Computed mutation trials of a minibinder against a cupin domain-containing protein

The target is a cupin domain-containing protein from Nocardioidaceae.

Target sequence: MTSRYVDVDVFSTELPRQRIPAEETIDGFPTAGARALAGVGSTEIGIYEISPGMARDVECDEVFVVLSGRGSVEFEDGEVVPLAPGTVVRLHKGDKTIWHISETLRKVYIAG

Starting minibinder sequence: QPTLEQYLERMKELRRLFRESDDPEEKARYLEQAGAIVLRLAKRPEGAKNFDVMQEIFDIFEEIDREFNQ

Co-folded model of the target and the binder:
Amino acid sequence: MTSRYVDVDVFSTELPRQRIPAEETIDGFPTAGARALAGVGSTEIGIYEISPGMARDVECDEVFVVLSGRGSVEFEDGEVVPLAPGTVVRLHKGDKTIWHISETLRKVYIAG
Amino acid sequence: QPTLEQYLERMKELRRLFRESDDPEEKARYLEQAGAIVLRLAKRPEGAKNFDVMQEIFDIFEEIDREFNQ
């Protein structure tokens, strides 16, 4: 990518969402969507949105900033990190997580 | 695990199948499969060295989604 203009407004960019697979869904009917925006060095920057519900995941190396929404992420060791606009979290490759989303949550992620 | 290039070829095939179908339910299934690829790649981002391929994958999904919602 050589364009300096990556996205107009990460808060409002439309992200079509699809159901999270049943094997990753714990409760509700969460849907998720994503868009890769740019690569910087060895990292990918993108946006990700998830609707209310509970889902499990195995993470990669990532830092994210919450743009909107509310919830929490729970780790194997029992740590629970609340999520709200402005929250910044570092996820490590292999982290097994449970996401509890109460308000549709959108984040900017930096992964790599 | 499929390579990023294999995912790109899969997306191109899904686009072709989507465009050839006259059945809305079949089209929806192709869109869902394309969305699943996008979600898989976003959760496990590839390195920036393959970003042009990533961009093309996401572009194809957005084409399918846009055409489905026309």

No laboratory measurement enters this account; the structures and the effects on binding are all computational predictions.

Trial 1 carries one mutation, leucine 31 to asparagine, in the binder's second helix. In the starting design Leu31 sits at the edge of the interface, where it makes only marginal contact with the target's Gln18. The mutation exchanges a greasy side chain for a polar one of similar size. Predicted affinity is essentially unchanged, and the starting design remains the best design so far. Asn31 touches Gln18 as lightly as leucine did, while the binder's Lys43 loses its packing against the target's Asp57. A residue with so little contact probably has little influence on binding, whichever side chain it carries.

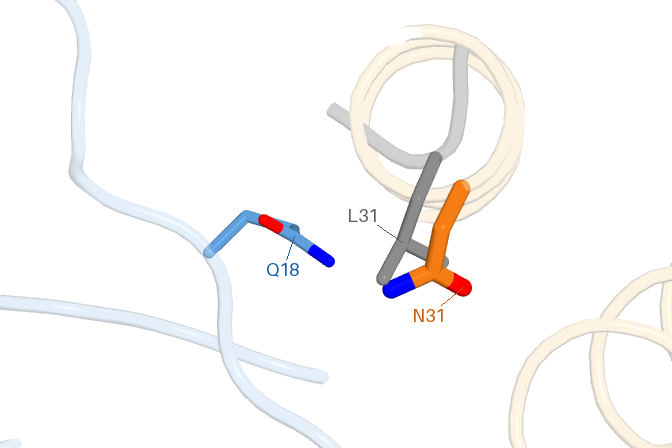
Leucine 31 to asparagine, with the target's Gln18; the old side chain is gray, the new one orange and the target blue. Only one of the repeated predictions is pictured each time, with dashes for its possible hydrogen bonds; the text follows the consensus of the predictions, so the two can differ.

Trial 2 combines three mutations: leucine 39 to valine and lysine 43 to arginine in the second helix, and phenylalanine 51 to tyrosine in the third. Leu39 packs against the target's Ala32 and Gly33. Lys43 forms a salt bridge with the target's Glu24 and also lies against Tyr48 and Asp57. Phe51 covers a strand of the target from Ala36 to Gly39. The triple variant underperforms the best design so far in silico and is set aside. None of the three new side chains is placed reliably by the model, so the contacts cannot show which mutation is responsible. Arginine keeps the positive charge of lysine, which means that charge alone does not account for the result.

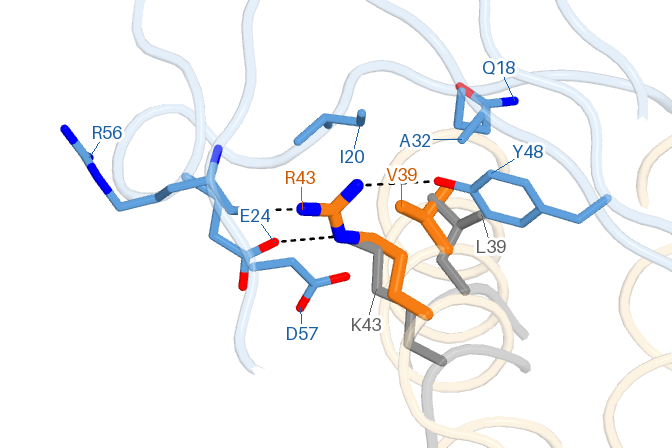
Lysine 43 to arginine and leucine 39 to valine, with the target's Gln18, Ile20, Glu24, Ala32, Tyr48, Arg56 and Asp57.

Trial 3 again changes lysine 43 to arginine, now together with arginine 44 to leucine and phenylalanine 61 to serine. Lys43 has the salt bridge to the target's Glu24 described above. Arg44, in the loop after the second helix, only grazes the target's Val58 and Cys60. Phe61, in the third helix, packs on the target's Pro16. This combination is computed to be strongly unfavorable, and the best design so far stays as it was. Once more the new side chains have no dependable position. The set removes one positive charge and one large aromatic ring, and either loss could contribute, but the trial cannot separate them.

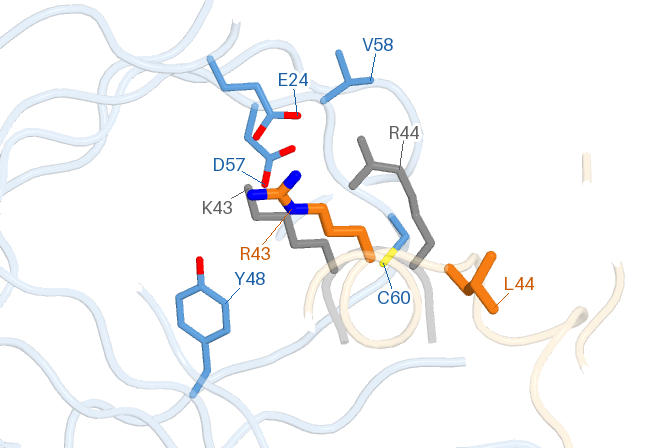
Lysine 43 to arginine and arginine 44 to leucine, laid onto the earlier design's pose, with the target's Glu24, Tyr48, Asp57, Val58 and Cys60.

Trial 4 tests methionine 54 to histidine in the third helix. Met54 has slight contact with the target's Ala36 and Glu44, and offers no polar group to the glutamate's negative charge. In silico the variant performs on a par with the best design so far, which is retained. His54 is modelled with a hydrogen bond to Glu44. That new polar contact brings no visible gain, perhaps because its benefit is offset by the cost of taking polar groups out of water.

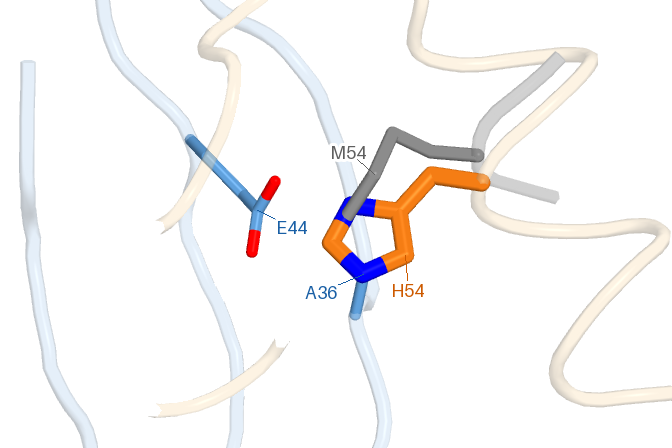
Methionine 54 to histidine, with the target's Ala36 and Glu44.

Trial 5 makes a single change, phenylalanine 51 to leucine. Phe51 is the broad aromatic residue of the third helix that packs along the target's Ala36, Leu37, Ala38 and Gly39. The mutation leaves predicted affinity about where it was, and the best design so far does not change. Leu51 still packs on Ala36 and Ala38 but gives up Leu37 and Gly39, while the binder's Glu62 gains contact with the target's Pro16. Leucine is smaller than phenylalanine yet still hydrophobic, which is probably enough against a surface lined with small alanines.

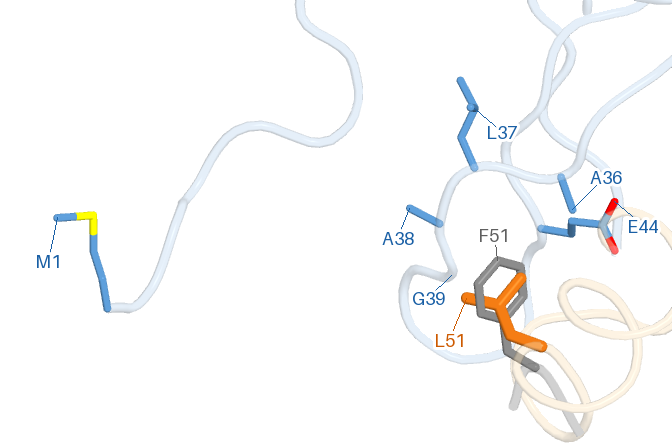
Phenylalanine 51 to leucine, with the target's Met1, Ala36, Leu37, Ala38, Gly39 and Glu44.

Trial 6 replaces glutamate 62 with valine. Glu62 lies in the third helix, where it packs on the target's Arg35 and forms a salt bridge with it. Valine has no charge and cannot keep that bridge. The mutation is computed to be favorable, and the variant becomes the best design so far. Val62 has no steady contact with the target. Elsewhere, the binder's Lys43 now forms a salt bridge with the target's Asp57, but Pro45 loses its packing on Ala111 and Phe58 its packing on Ala36, and the binder's Asp65 comes near the like-charged Glu14. These mixed changes do not clearly explain the gain; they show only that the salt bridge to Arg35 is dispensable in the model.

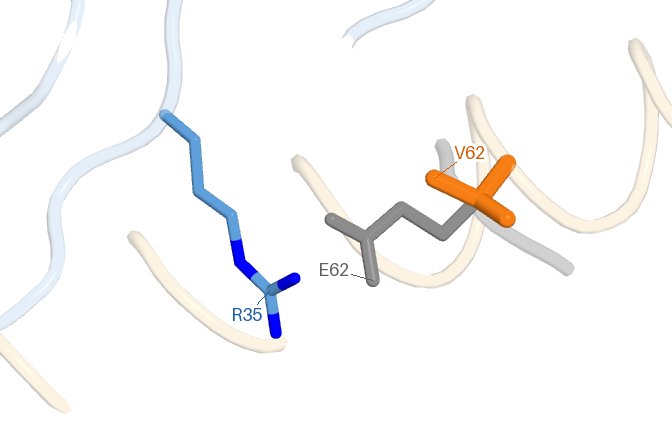
Glutamate 62 to valine, with the target's Arg35.

Trial 7 introduces leucine 39 to phenylalanine, phenylalanine 51 to proline and glutamine 55 to leucine into the design carrying Val62. Leu39 packs on the target's Ala32 and Gly33, and Phe51 on Ala36, Leu37 and Ala38. Gln55, one turn further along the third helix, lightly touches Arg35 and Ala36. Predicted affinity falls sharply, and the best design so far is kept. No new side chain is positioned with confidence. Proline fits poorly within a helix because it lacks the backbone hydrogen that helices use for bonding, so a disturbed third helix is a plausible cause, though the other two mutations may also contribute.

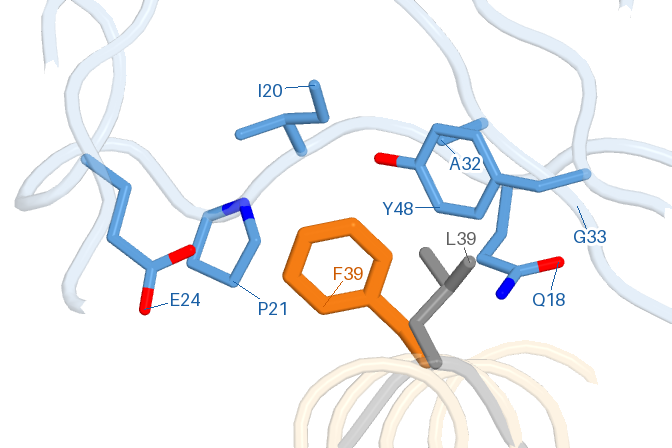
Leucine 39 to phenylalanine, with the target's Gln18, Ile20, Pro21, Glu24, Ala32, Gly33 and Tyr48.

Trial 8 changes phenylalanine 61 to glutamine. In the best design so far, Phe61 packs on the target's Pro16 and Gln18, both in a loop. Glutamine is smaller and polar, so the mutation gives up an aromatic surface at this place. The variant outperforms its parent in silico by a wide margin and becomes the best design so far. Gln61 still packs on Pro16 but no longer on Gln18. At the same time, the binder's Pro45 packs on the target's Glu44 and Ala111, and the side chain of Gln55 forms a hydrogen bond to the backbone of Ala36. A flexible polar side chain may suit this loop better than a large greasy ring.

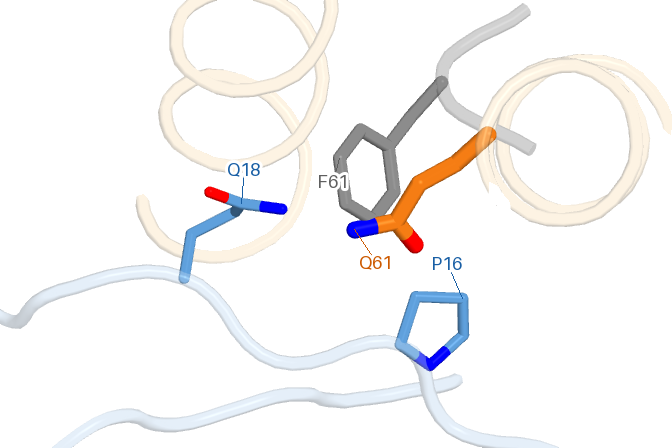
Phenylalanine 61 to glutamine, with the target's Pro16 and Gln18.

Trial 9 returns to position 54 with methionine 54 to arginine. Met54 now packs on the target's Ala36, and Glu44 is still close by. Arginine brings a long side chain with a positive charge. As a single change it is computed to be unfavorable, so methionine stays in the best design so far. Arg54 does pack on Glu44 and form a salt bridge with it, and Val62 gains contact with Arg35. Against this, Leu39 loses Gly33, Pro45 loses Glu44, and Gln55 loses a hydrogen bond to Arg35. The new salt bridge probably does not make up for those losses around it.

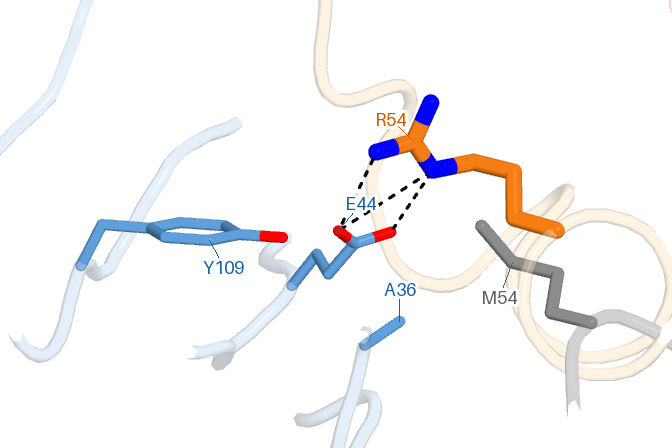
Methionine 54 to arginine, with the target's Ala36, Glu44 and Tyr109.

Trial 10 is phenylalanine 58 to isoleucine. Phe58, in the third helix, packs on the target's Arg35 and Ala36. Isoleucine is also hydrophobic but is branched and has no ring. The variant underperforms in silico, and the best design so far is unchanged. Ile58 packs on the same two residues, so its own contacts do not reveal the problem. The differences lie beside it: Gln55 loses its hydrogen bonds to Arg35 and to the backbone of Ala36, and Val62 loses its packing on Glu14. An aromatic ring may be needed here to keep these neighbors in place.

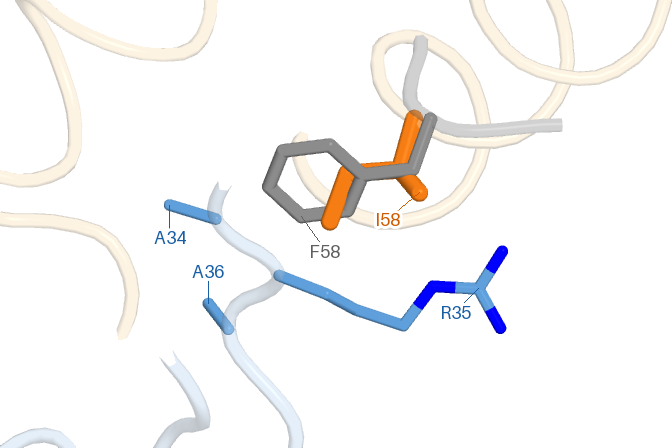
Phenylalanine 58 to isoleucine, with the target's Ala34, Arg35 and Ala36.

Trial 11 brings together three mutations in the third helix: phenylalanine 51 to leucine, methionine 54 to arginine and phenylalanine 58 to tyrosine. Phe51 packs along the target from Ala36 to Gly39 and reaches Glu44, Met54 packs on Ala36, and Phe58 packs on Arg35 and Ala36. For the triple variant predicted affinity rises, and all three mutations are carried forward in the best design so far. Leu51 packs on Ala36 and Ala38, and Arg54 forms a salt bridge with Glu44. Tyr58 keeps the packing of phenylalanine and adds a hydrogen bond from its side chain to the backbone of Ala36. In the binder's loop, the backbone of Glu46 bonds to Glu44, and Ala48 packs on Gly39 and pairs backbone to backbone with Gly41. Arginine 54 alone is unfavorable in this same parent, so the gain depends on its partners, but the trial does not show how it is shared.

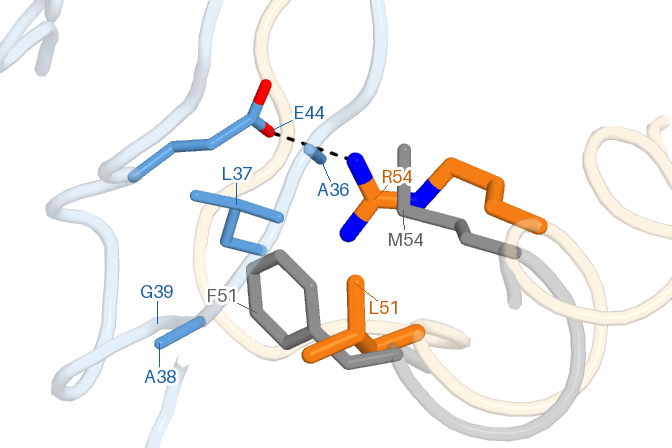
Phenylalanine 51 to leucine and methionine 54 to arginine, with the target's Ala36, Leu37, Ala38, Gly39 and Glu44.

Trial 12 turns to the loop between the second and third helices, with proline 45 to phenylalanine. Pro45 is a compact residue that packs on the target's Glu44, Cys60 and Ala111. The mutation is computed to be unfavorable, and proline is retained. Phe45 keeps all three contacts and adds Tyr109, so the result does not come from lost packing. The larger ring may be too bulky for this spot.

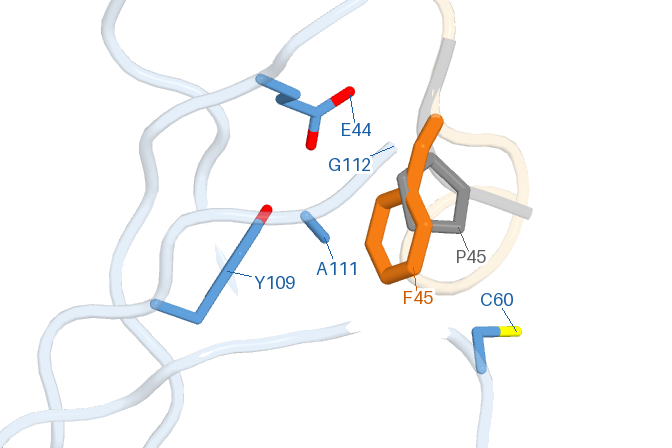
Proline 45 to phenylalanine, with the target's Glu44, Cys60, Tyr109, Ala111 and Gly112.

Trial 13 changes glycine 35 to proline in the second helix. Gly35 has only marginal contact with the target's Gln18. Predicted affinity drops by a large amount, and the best design so far stands. Pro35 actually packs more fully on Gln18, so contact with the target is not what is missing. Proline within a helix interrupts its backbone hydrogen bonding, and the likely damage is to the binder's own fold, which also holds Leu39 and Lys43 in position.

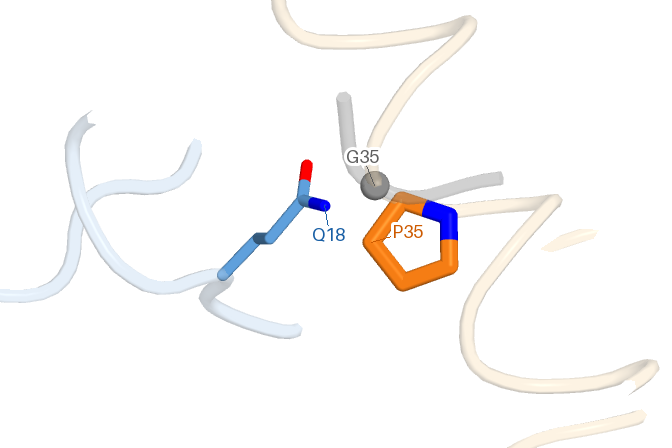
Glycine 35 to proline, with the target's Gln18.

Trial 14 joins proline 45 to histidine, alanine 48 to histidine and glutamine 55 to tyrosine. Pro45 packs on the target's Glu44, Cys60 and Ala111. Ala48 packs on Gly39 and shares a backbone hydrogen bond with Gly41. The side chain of Gln55 bonds to Arg35 and to the backbone of Ala36. Together the three mutations are far less favorable in silico than the best design so far, and none is kept. His45 packs on Cys60, Tyr109 and Ala111, and Tyr55 finds a new hydrogen bond to the backbone of Leu37. His48, however, has only slight contact with Thr43, and the former contacts of Ala48 are gone. A bulky side chain at position 48 may push the loop away, although the other two mutations could share the blame.

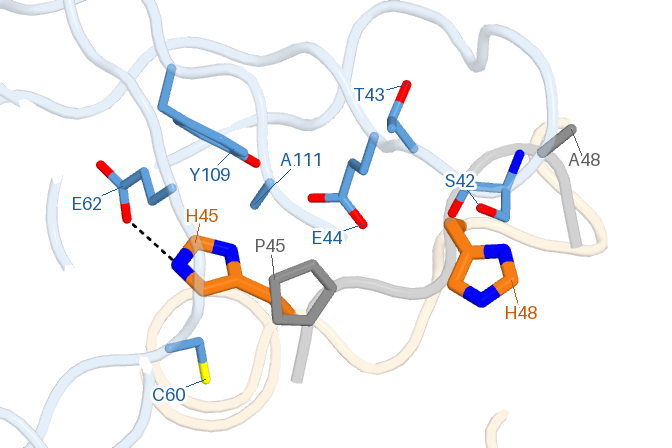
Proline 45 to histidine and alanine 48 to histidine, with the target's Ser42, Thr43, Glu44, Cys60, Glu62, Tyr109 and Ala111.

Trial 15 places threonine at position 45 in place of proline. The old residue has the same three contacts as before, with the target's Glu44, Cys60 and Ala111. Threonine is similarly small but carries a hydroxyl group. The two designs are nearly level in predicted affinity, and the best design so far keeps its proline. Thr45 packs only on Ala111, and Leu39 loses Gly33. That so much contact can go at so little cost suggests that modest size matters more here than the amount of packing.

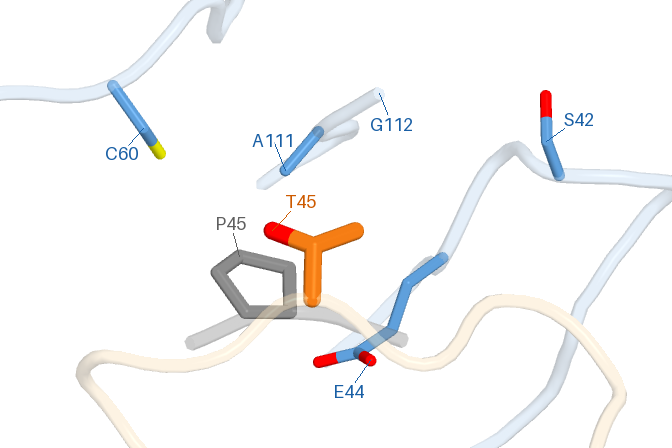
Proline 45 to threonine, with the target's Ser42, Glu44, Cys60, Ala111 and Gly112.

Trial 16 is lysine 43 to aspartate. Lys43 forms salt bridges with the target's Glu24 and Asp57, both negatively charged. Aspartate is shorter and reverses the charge. The mutation is computed to be highly unfavorable, and lysine remains. Asp43 has no reliable modelled position, but the chemistry offers a simple explanation: a negative side chain would be expected to be repelled by the two acidic residues that lysine attracts.

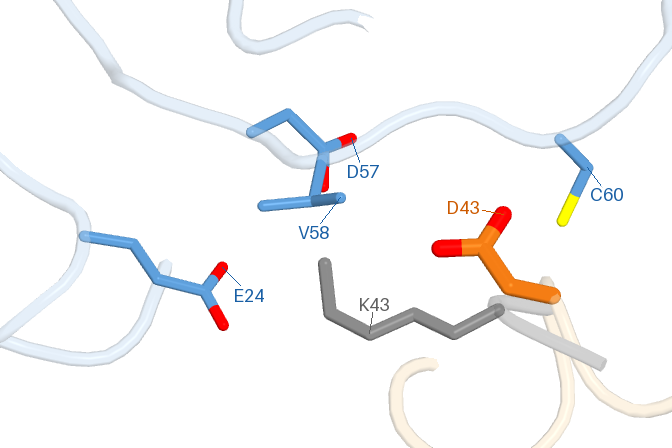
Lysine 43 to aspartate, laid onto the earlier design's pose, with the target's Glu24, Asp57, Val58 and Cys60.

The overall best is therefore the design reached in trial 11. It differs from the starting design by leucine 51, arginine 54, tyrosine 58, glutamine 61 and valine 62, and its predicted affinity is far higher.

Final minibinder sequence: QPTLEQYLERMKELRRLFRESDDPEEKARYLEQAGAIVLRLAKRPEGAKNLDVRQEIYDIQVEIDREFNQ

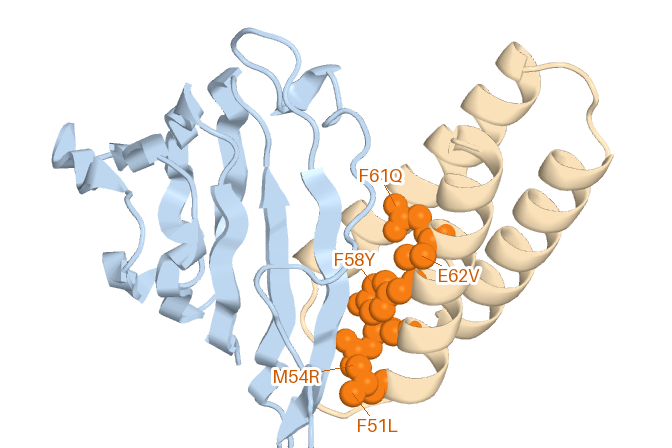
The whole final complex, with the target in pale blue, the binder in pale orange and the side chains that differ from the starting design as orange spheres.

Taken together, the predictions favor a binder that meets the target's small strand residues, Ala32 to Gly39, with fitted hydrophobic side chains, and its acidic residues with positive charge. Lysine suits position 43, between Glu24 and Asp57, and a negative residue there should be avoided. Arginine at 43 appears only in unfavorable combinations, so its own effect is unknown. Leucine at 39 packs on Ala32 and Gly33; valine and phenylalanine were tried there only alongside other mutations, and both sets did poorly.

In the third helix, leucine is sufficient at 51. Position 58 favors an aromatic residue over isoleucine, and tyrosine can add a hydrogen bond to the backbone of Ala36. Arginine at 54 can pair with Glu44, but it is favorable only in company with leucine 51 and tyrosine 58. Glutamine at 55 bonds to Arg35 and the backbone of Ala36, and its replacements occur only in unfavorable sets. Near Pro16, glutamine at 61 is strongly preferred to phenylalanine, and valine at 62 is preferred to glutamate, for reasons the contacts leave open.

The loop calls for compact residues. Proline or threonine serves at 45, where phenylalanine is too much, and alanine at 48 lets the backbone meet Gly41. Proline should be kept out of the second helix at 35, and probably out of the third at 51. Position 31, at the margin, appears to matter little. The broader lesson is that an added contact is not a gain in itself: several variants here form new ones and are still predicted to bind no better, or worse.